# Tuning a nanobody against the B12-binding N-terminal domain of human methionine synthase

The starting design is a nanobody that rests against the helices of this methionine synthase domain, using all three CDRs and part of its framework.

Target sequence: QTDEWRNGPVEERLEYALVKGIEKHIIEDTEEARLNQKKYPRPLNIIEGPLMNGMKIVGDLFGAGKMFLPQVIKSARVMKKAVGHLIPFMEKEREETR

Starting nanobody: EVQLVESGGGLVQAGGSLRLFCAASGFTVSDRLIAWLRQAPGKRREWVAMIYVLDITGYADSVKDRFTISRDNAKNTVSLQMNSLKPEDTAIYFCAAEADEDDDDDDDYLHWGQGTQVTVSS

Modelled complex:
Amino acid sequence: QTDEWRNGPVEERLEYALVKGIEKHIIEDTEEARLNQKKYPRPLNIIEGPLMNGMKIVGDLFGAGKMFLPQVIKSARVMKKAVGHLIPFMEKEREETR
Amino acid sequence: EVQLVESGGGLVQAGGSLRLFCAASGFTVSDRLIAWLRQAPGKRREWVAMIYVLDITGYADSVKDRFTISRDNAKNTVSLQMNSLKPEDTAIYFCAAEADEDDDDDDDYLHWGQGTQVTVSS
């Protein structure tokens, strides 16, 4: 495995995986980000931060003609998988919030 | 059968507002990434706004703070509220949705509407 992007910070790995449509590590990386509560105190911070940033890059590449619709859909499915991992924790957070 | 139908387009003066609607049938809008795109004459189609689960949204920089994408689950529609319209917003606006199928699905992964024309006059 010569995946040099795996050596970068988790937020860069999440953005890269979204842009490239790579599902293999998305749950693992999303959980790593979730456990860093100092940087991401709430699961929503991960969604609104690196995950949405990745999808904005996808939209820009599509608009510029540098990415085609099949790749956009792959990216959307990676996003869905990451968000799906976070939803149970967000629901638990709501139940515990005063 | 999956269908997306756009409506609400028309002619409006600069500074005005329009609300576009995307009516979906054959799938539930709350479970998918839904996007508005637009294509101006002689230009490539560009991403305008997207809405995903939990009402999480993203916007192109050119429309940020002027456009609002939202979802009405009871009507199974997604809408785009467009405020402070400018002549450069003139385009055909398209609604698109990801296919919400399992990994082993062989169907098309994209659904498109036919588009609705928005014309902003100076």

Numbering runs sequentially along each chain, with no antibody scheme. The binder's Leu33 sits on target Ala76, and its framework Trp47 covers target Phe62 and Val72. In CDR2, Val53 meets target Val83 and Ile56 meets target Met52. In CDR3, Tyr109 and Leu110 lie across target Leu69, Pro70 and Ile73.

Nothing here is measured: every structure and outcome is a prediction. Each mutant is built on and compared with the baseline, the best design so far. Residues belong to the binder unless marked as the target's.

## CDR3 and the surface around target Ile73

Upon L33F/E98A/Y109D, the complex is predicted to form about as readily, so the baseline stays. Phe33 adds target Val72, but Asp109 gives up the tyrosine's packing on target Pro70 and Ile73. Ala98 loses only glancing contacts. The pose shifts, and gains may offset losses.

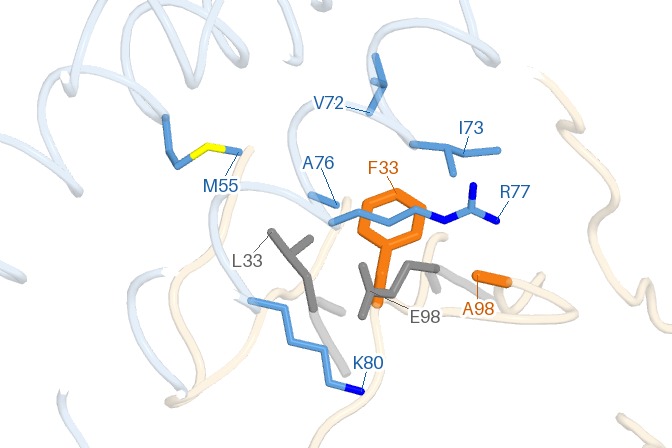
L33F and E98A near target Val72, Ala76 and Arg77, with old side chains gray, new ones orange and target residues blue. Each close-up shows one of several predicted models, with close polar atoms joined by dashes; only those that persist from model to model count as bonds in the text.

Y109G/L110A: predicted binding improves, and this becomes the baseline. Both smaller residues merely graze the patch around target Ile73, while Asp108 settles on target Pro70. Removing bulk may let the loop seat differently, since Glu98 now forms salt bridges with target Arg77 and Lys80.

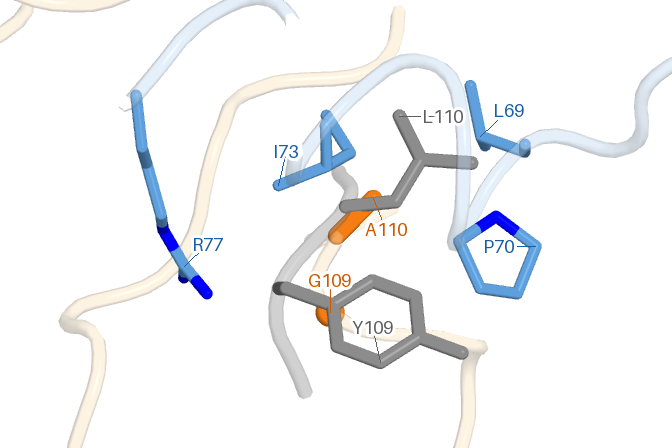
Y109G and L110A beside target Leu69, Pro70, Ile73 and Arg77.

## CDR2 and the target's methionines

As for L54W/E98Y/A99W, the modelled binder ends up binding worse. Trp54 reaches target Met52 and Met79 in a shifted pose. However, Tyr98 cannot keep the salt bridges, and position 99 loses its backbone hydrogen bond to target Arg77. Those polar losses plausibly outweigh the added packing.

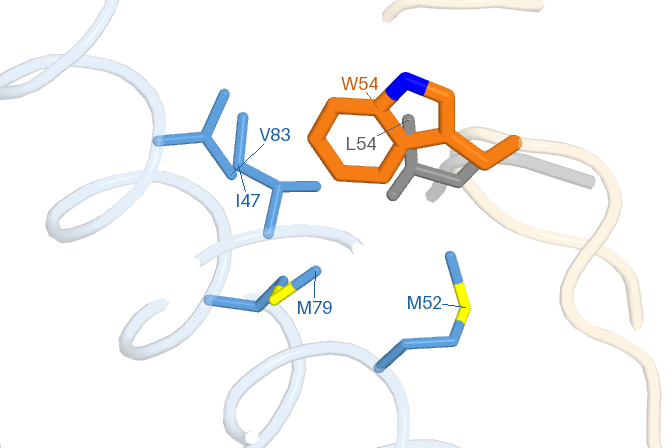
L54W among target Ile47, Met52, Met79 and Val83, with the old binder laid onto the new pose.

Upon I56R/G58N/G109I, the complex is predicted to form far more readily, and all three substitutions carry forward. Arg56 still packs on target Met52 and adds a salt bridge to target Glu48, a good use of a long carbon chain with a charged tip. Ile109 covers target Pro70, Ile73 and Lys74, where glycine offered little, and Asn58 brushes target Met55 and Lys56. The gain cannot be assigned to any one of them.

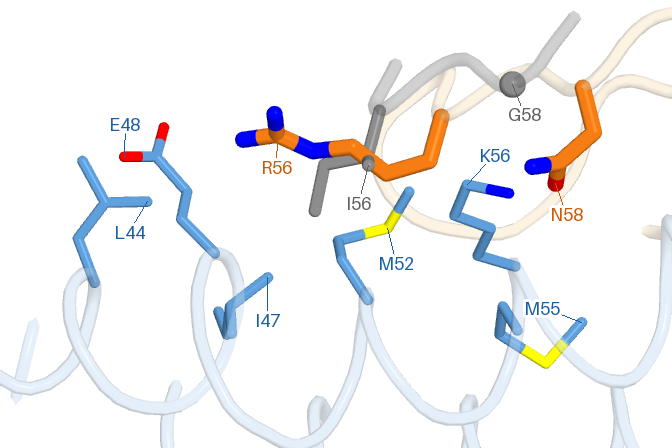
I56R and G58N near target Glu48, Met52, Met55 and Lys56.

D31G/R32K/Y52F: computed binding improves, giving a new baseline. Phe52 touches target Met52, Met55 and Met79 just as tyrosine did, and positions 31 and 32 still only skim target Lys80. Asn58 gains a hydrogen bond to the backbone of target Met55. The contacts at the substituted positions do not explain the improvement.

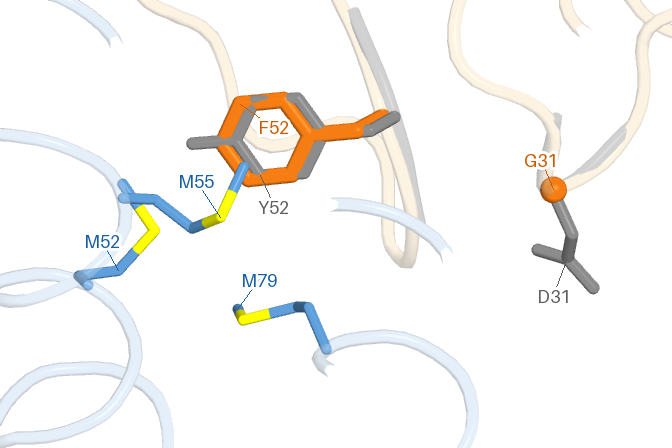
Y52F and D31G, shown with target Met52, Met55 and Met79.

## The basic patch and its hydrophobic neighbors

As for A96M/E98M/E101Y, the binder is expected to bind far worse, and no reliable pose emerges. In the baseline, Glu98 pairs with target Arg77 and Lys80, and Glu101 with target Arg77. Removing both charges is a likely cause, though the larger residue at 96, near target Leu69, could contribute.

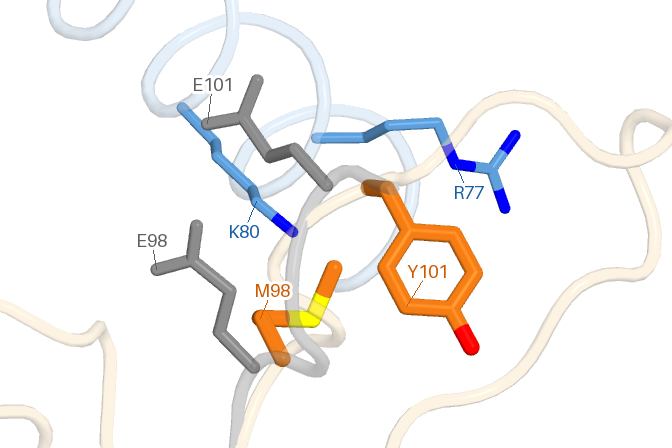
E98M and E101Y with target Arg77 and Lys80, the old binder overlaid on the new pose.

Upon F52G/N58G/I109K, the modelled complex forms far less readily, with no trustworthy placement. The mutant removes the ring that lay on the target's methionines and the asparagine that bonded to its backbone. It also puts a positive charge near target Lys74. Any of these could hurt.

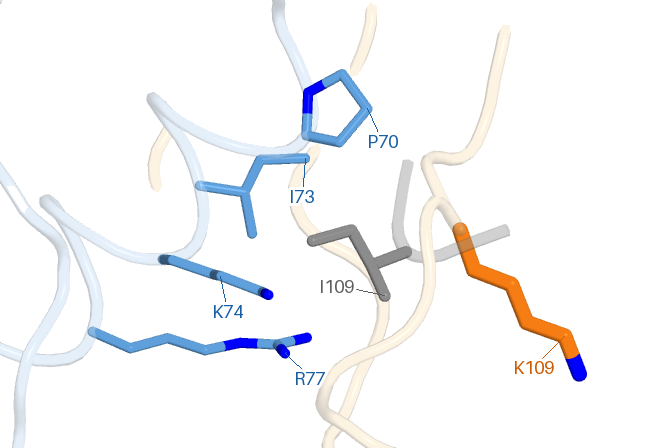
I109K with target Pro70, Ile73, Lys74 and Arg77.

G31D/F52Y/R56L: predicted binding holds steady, and the baseline is kept. Leu56 retains target Met52 but loses the bridge to target Glu48, and Tyr52 slips off target Met52. Meanwhile, Asp31 makes a backbone hydrogen bond to target Lys80 and Asp108 packs against target Pro70 and Ile73, which may compensate.

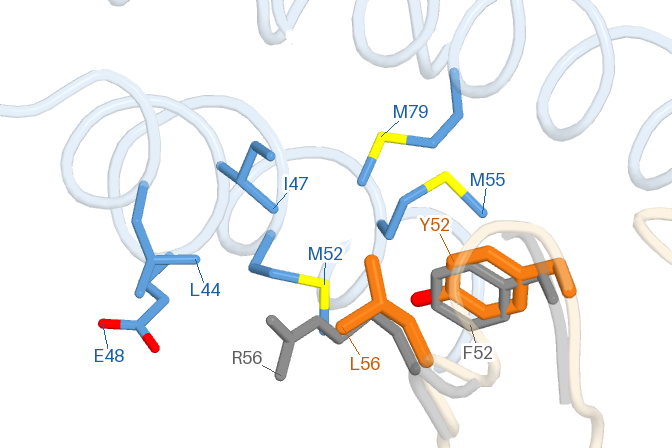
F52Y and R56L near target Glu48, Met52, Met55 and Met79.

As for L33F/F52L/I109E, the binder is predicted to bind about as well as before, and nothing is carried forward. Leu52 reaches the same methionines as phenylalanine, suggesting that a ring is optional. Glu109 loses most of the isoleucine's packing, while Phe33 spreads onto target Leu69, Val72 and Ile73, perhaps making up the difference.

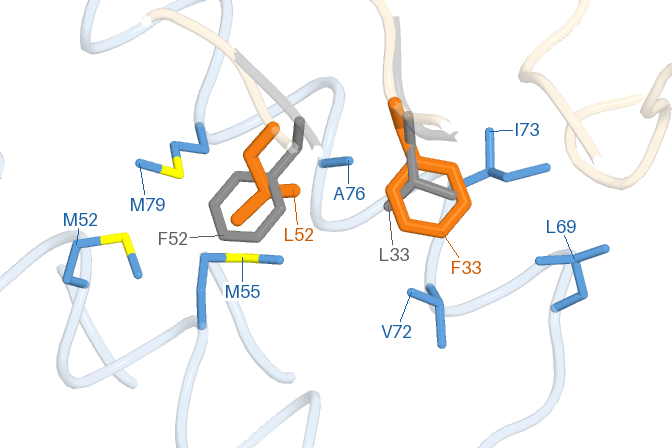
L33F and F52L with target Met52, Met55, Leu69, Val72, Ile73, Ala76 and Met79.

## Around target Phe62

Upon M50L/V53R/I109F, the complex is expected to form far less readily, and its geometry is uncertain. Baseline Met50 lies on target Phe62 and Val72, and Val53 on target Met79, Lys80 and Val83. Arg53 might be repelled by that lysine, or Leu50 and Phe109 might fit poorly, but the effects cannot be separated.

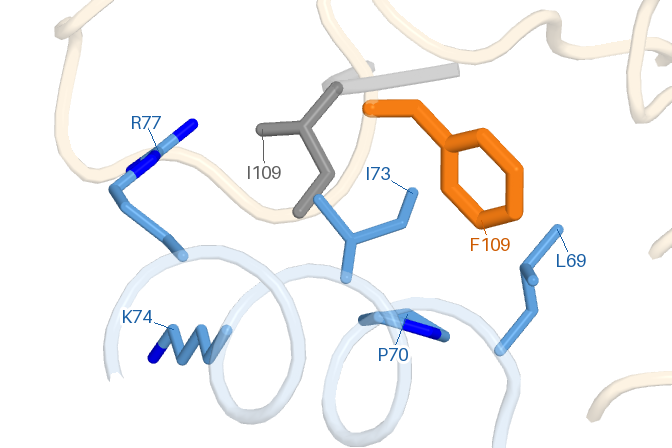
I109F with target Leu69, Pro70, Ile73, Lys74 and Arg77.

G31D/A35L/A99W: computed binding deteriorates versus the baseline. Leu35 reaches target Phe62 and Leu69, but Leu37 and Met50 both lose target Phe62, so the added bulk seems to displace existing packing. Trp99 keeps the backbone hydrogen bond to target Arg77, and Asp31 adds one to target Lys80.

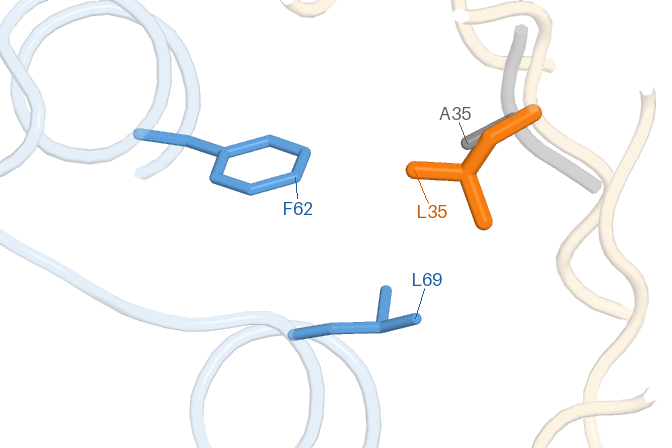
A35L beside target Phe62 and Leu69.

As for G31E/M50S/E101D, the modelled binder ends up binding worse. Small, polar Ser50 hardly reaches target Phe62 and leaves target Val72. Asp101 keeps its charge but loses the salt bridge to target Arg77, probably because it is one carbon shorter. Glu31's new backbone hydrogen bond to target Lys80 apparently does not cover these losses.

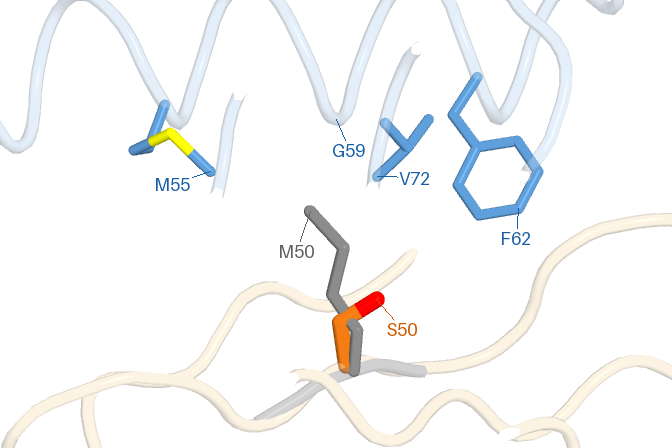
M50S near target Met55, Gly59, Phe62 and Val72.

## CDR3 along target Pro70 to Lys80

Upon F52L/E98Y/A99W, the complex is predicted to form far less readily, without a dependable pose. Leu52 was tolerated in another combination, whereas E98Y/A99W also appeared in an earlier losing mutant. Suspicion therefore falls on that pair, which removes Glu98's salt bridges and adds bulk beside target Arg77.

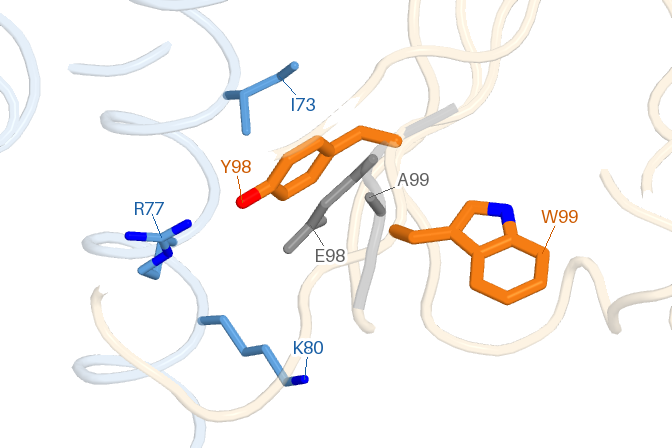
E98Y and A99W with target Ile73, Arg77 and Lys80.

K32E/E98Q/E101S: predicted binding deteriorates sharply. Gln98 still touches target Ile73 and hydrogen bonds to its backbone, but the salt bridges from 98 and 101 vanish, as does Met50's packing. Glu32 bridges to target Lys80 without rescuing the mutant, which suggests that target Arg77 needs an acidic partner too.

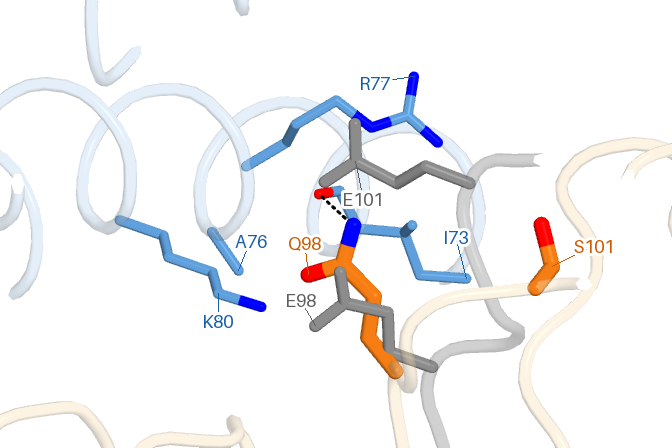
E98Q and E101S near target Ile73, Ala76, Arg77 and Lys80.

As for E98Y/E101W/I109K, the binder is expected to bind far worse and cannot be placed with confidence. Aromatics replace both bridging glutamates, and lysine replaces the isoleucine beside target Lys74. A less negative loop presumably suits this basic surface poorly.

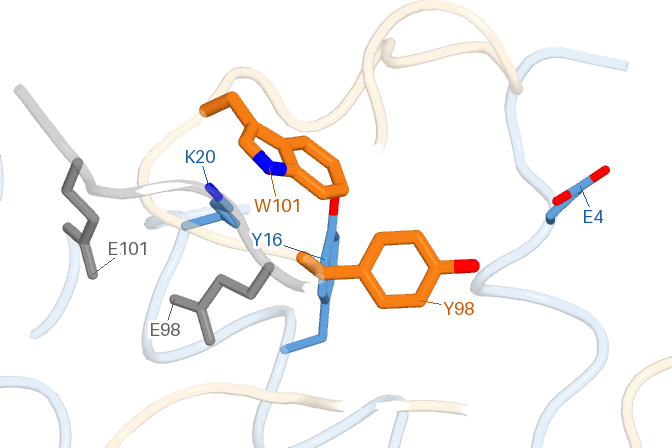
E98Y and E101W with target Glu4, Tyr16 and Lys20, the old binder overlaid on the new pose.

Upon K32Q/A96G/I109T, the computed complex forms far less readily, again with no settled pose. Lys32 and Ala96 only brushed the target, so the contacts hardly explain so large a drop. Threonine may cover target Pro70 and Ile73 less well, and glycine may loosen the base of CDR3.

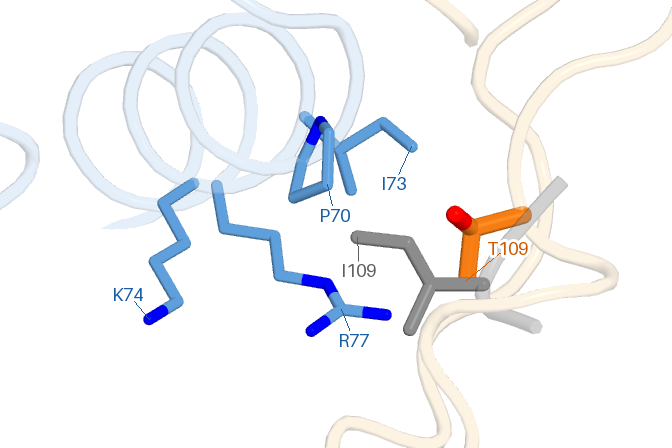
I109T with target Pro70, Ile73, Lys74 and Arg77.

## The whole interface

The best design is the baseline reached with D31G/R32K/Y52F. It carries D31G/R32K/Y52F/I56R/G58N/Y109I/L110A in all, and is predicted to bind far better than the start, with a confidently modelled interface.

Final nanobody: EVQLVESGGGLVQAGGSLRLFCAASGFTVSGKLIAWLRQAPGKRREWVAMIFVLDRTNYADSVKDRFTISRDNAKNTVSLQMNSLKPEDTAIYFCAAEADEDDDDDDDIAHWGQGTQVTVSS

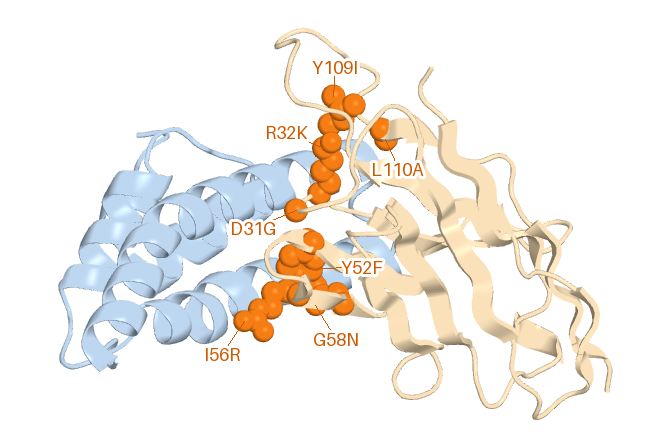
The final complex, with the target pale blue, the binder pale orange and side chains that differ from the start as orange spheres.

The predictions favor glutamates at 98 and 101, facing target Arg77 and Lys80. Once those salt bridges are in place, every mutant that replaces either glutamate fares worse, though always alongside other substitutions.

They also favor hydrophobic coverage: phenylalanine or leucine at 52 on the target's methionines, Val53 on target Val83, and Leu37, Trp47 and Met50 around target Phe62. Arg56, Asn58 and Ile109, next to a small Ala110, make a favorable set, although Leu56 and Glu109 are each tolerated in combinations that add contacts elsewhere.

The changes to avoid, on the same predictions, are neutralizing or shortening the bridging glutamates, stripping down position 50 or 52, crowding position 35 or 99, and adding positive charge at 53 or 109.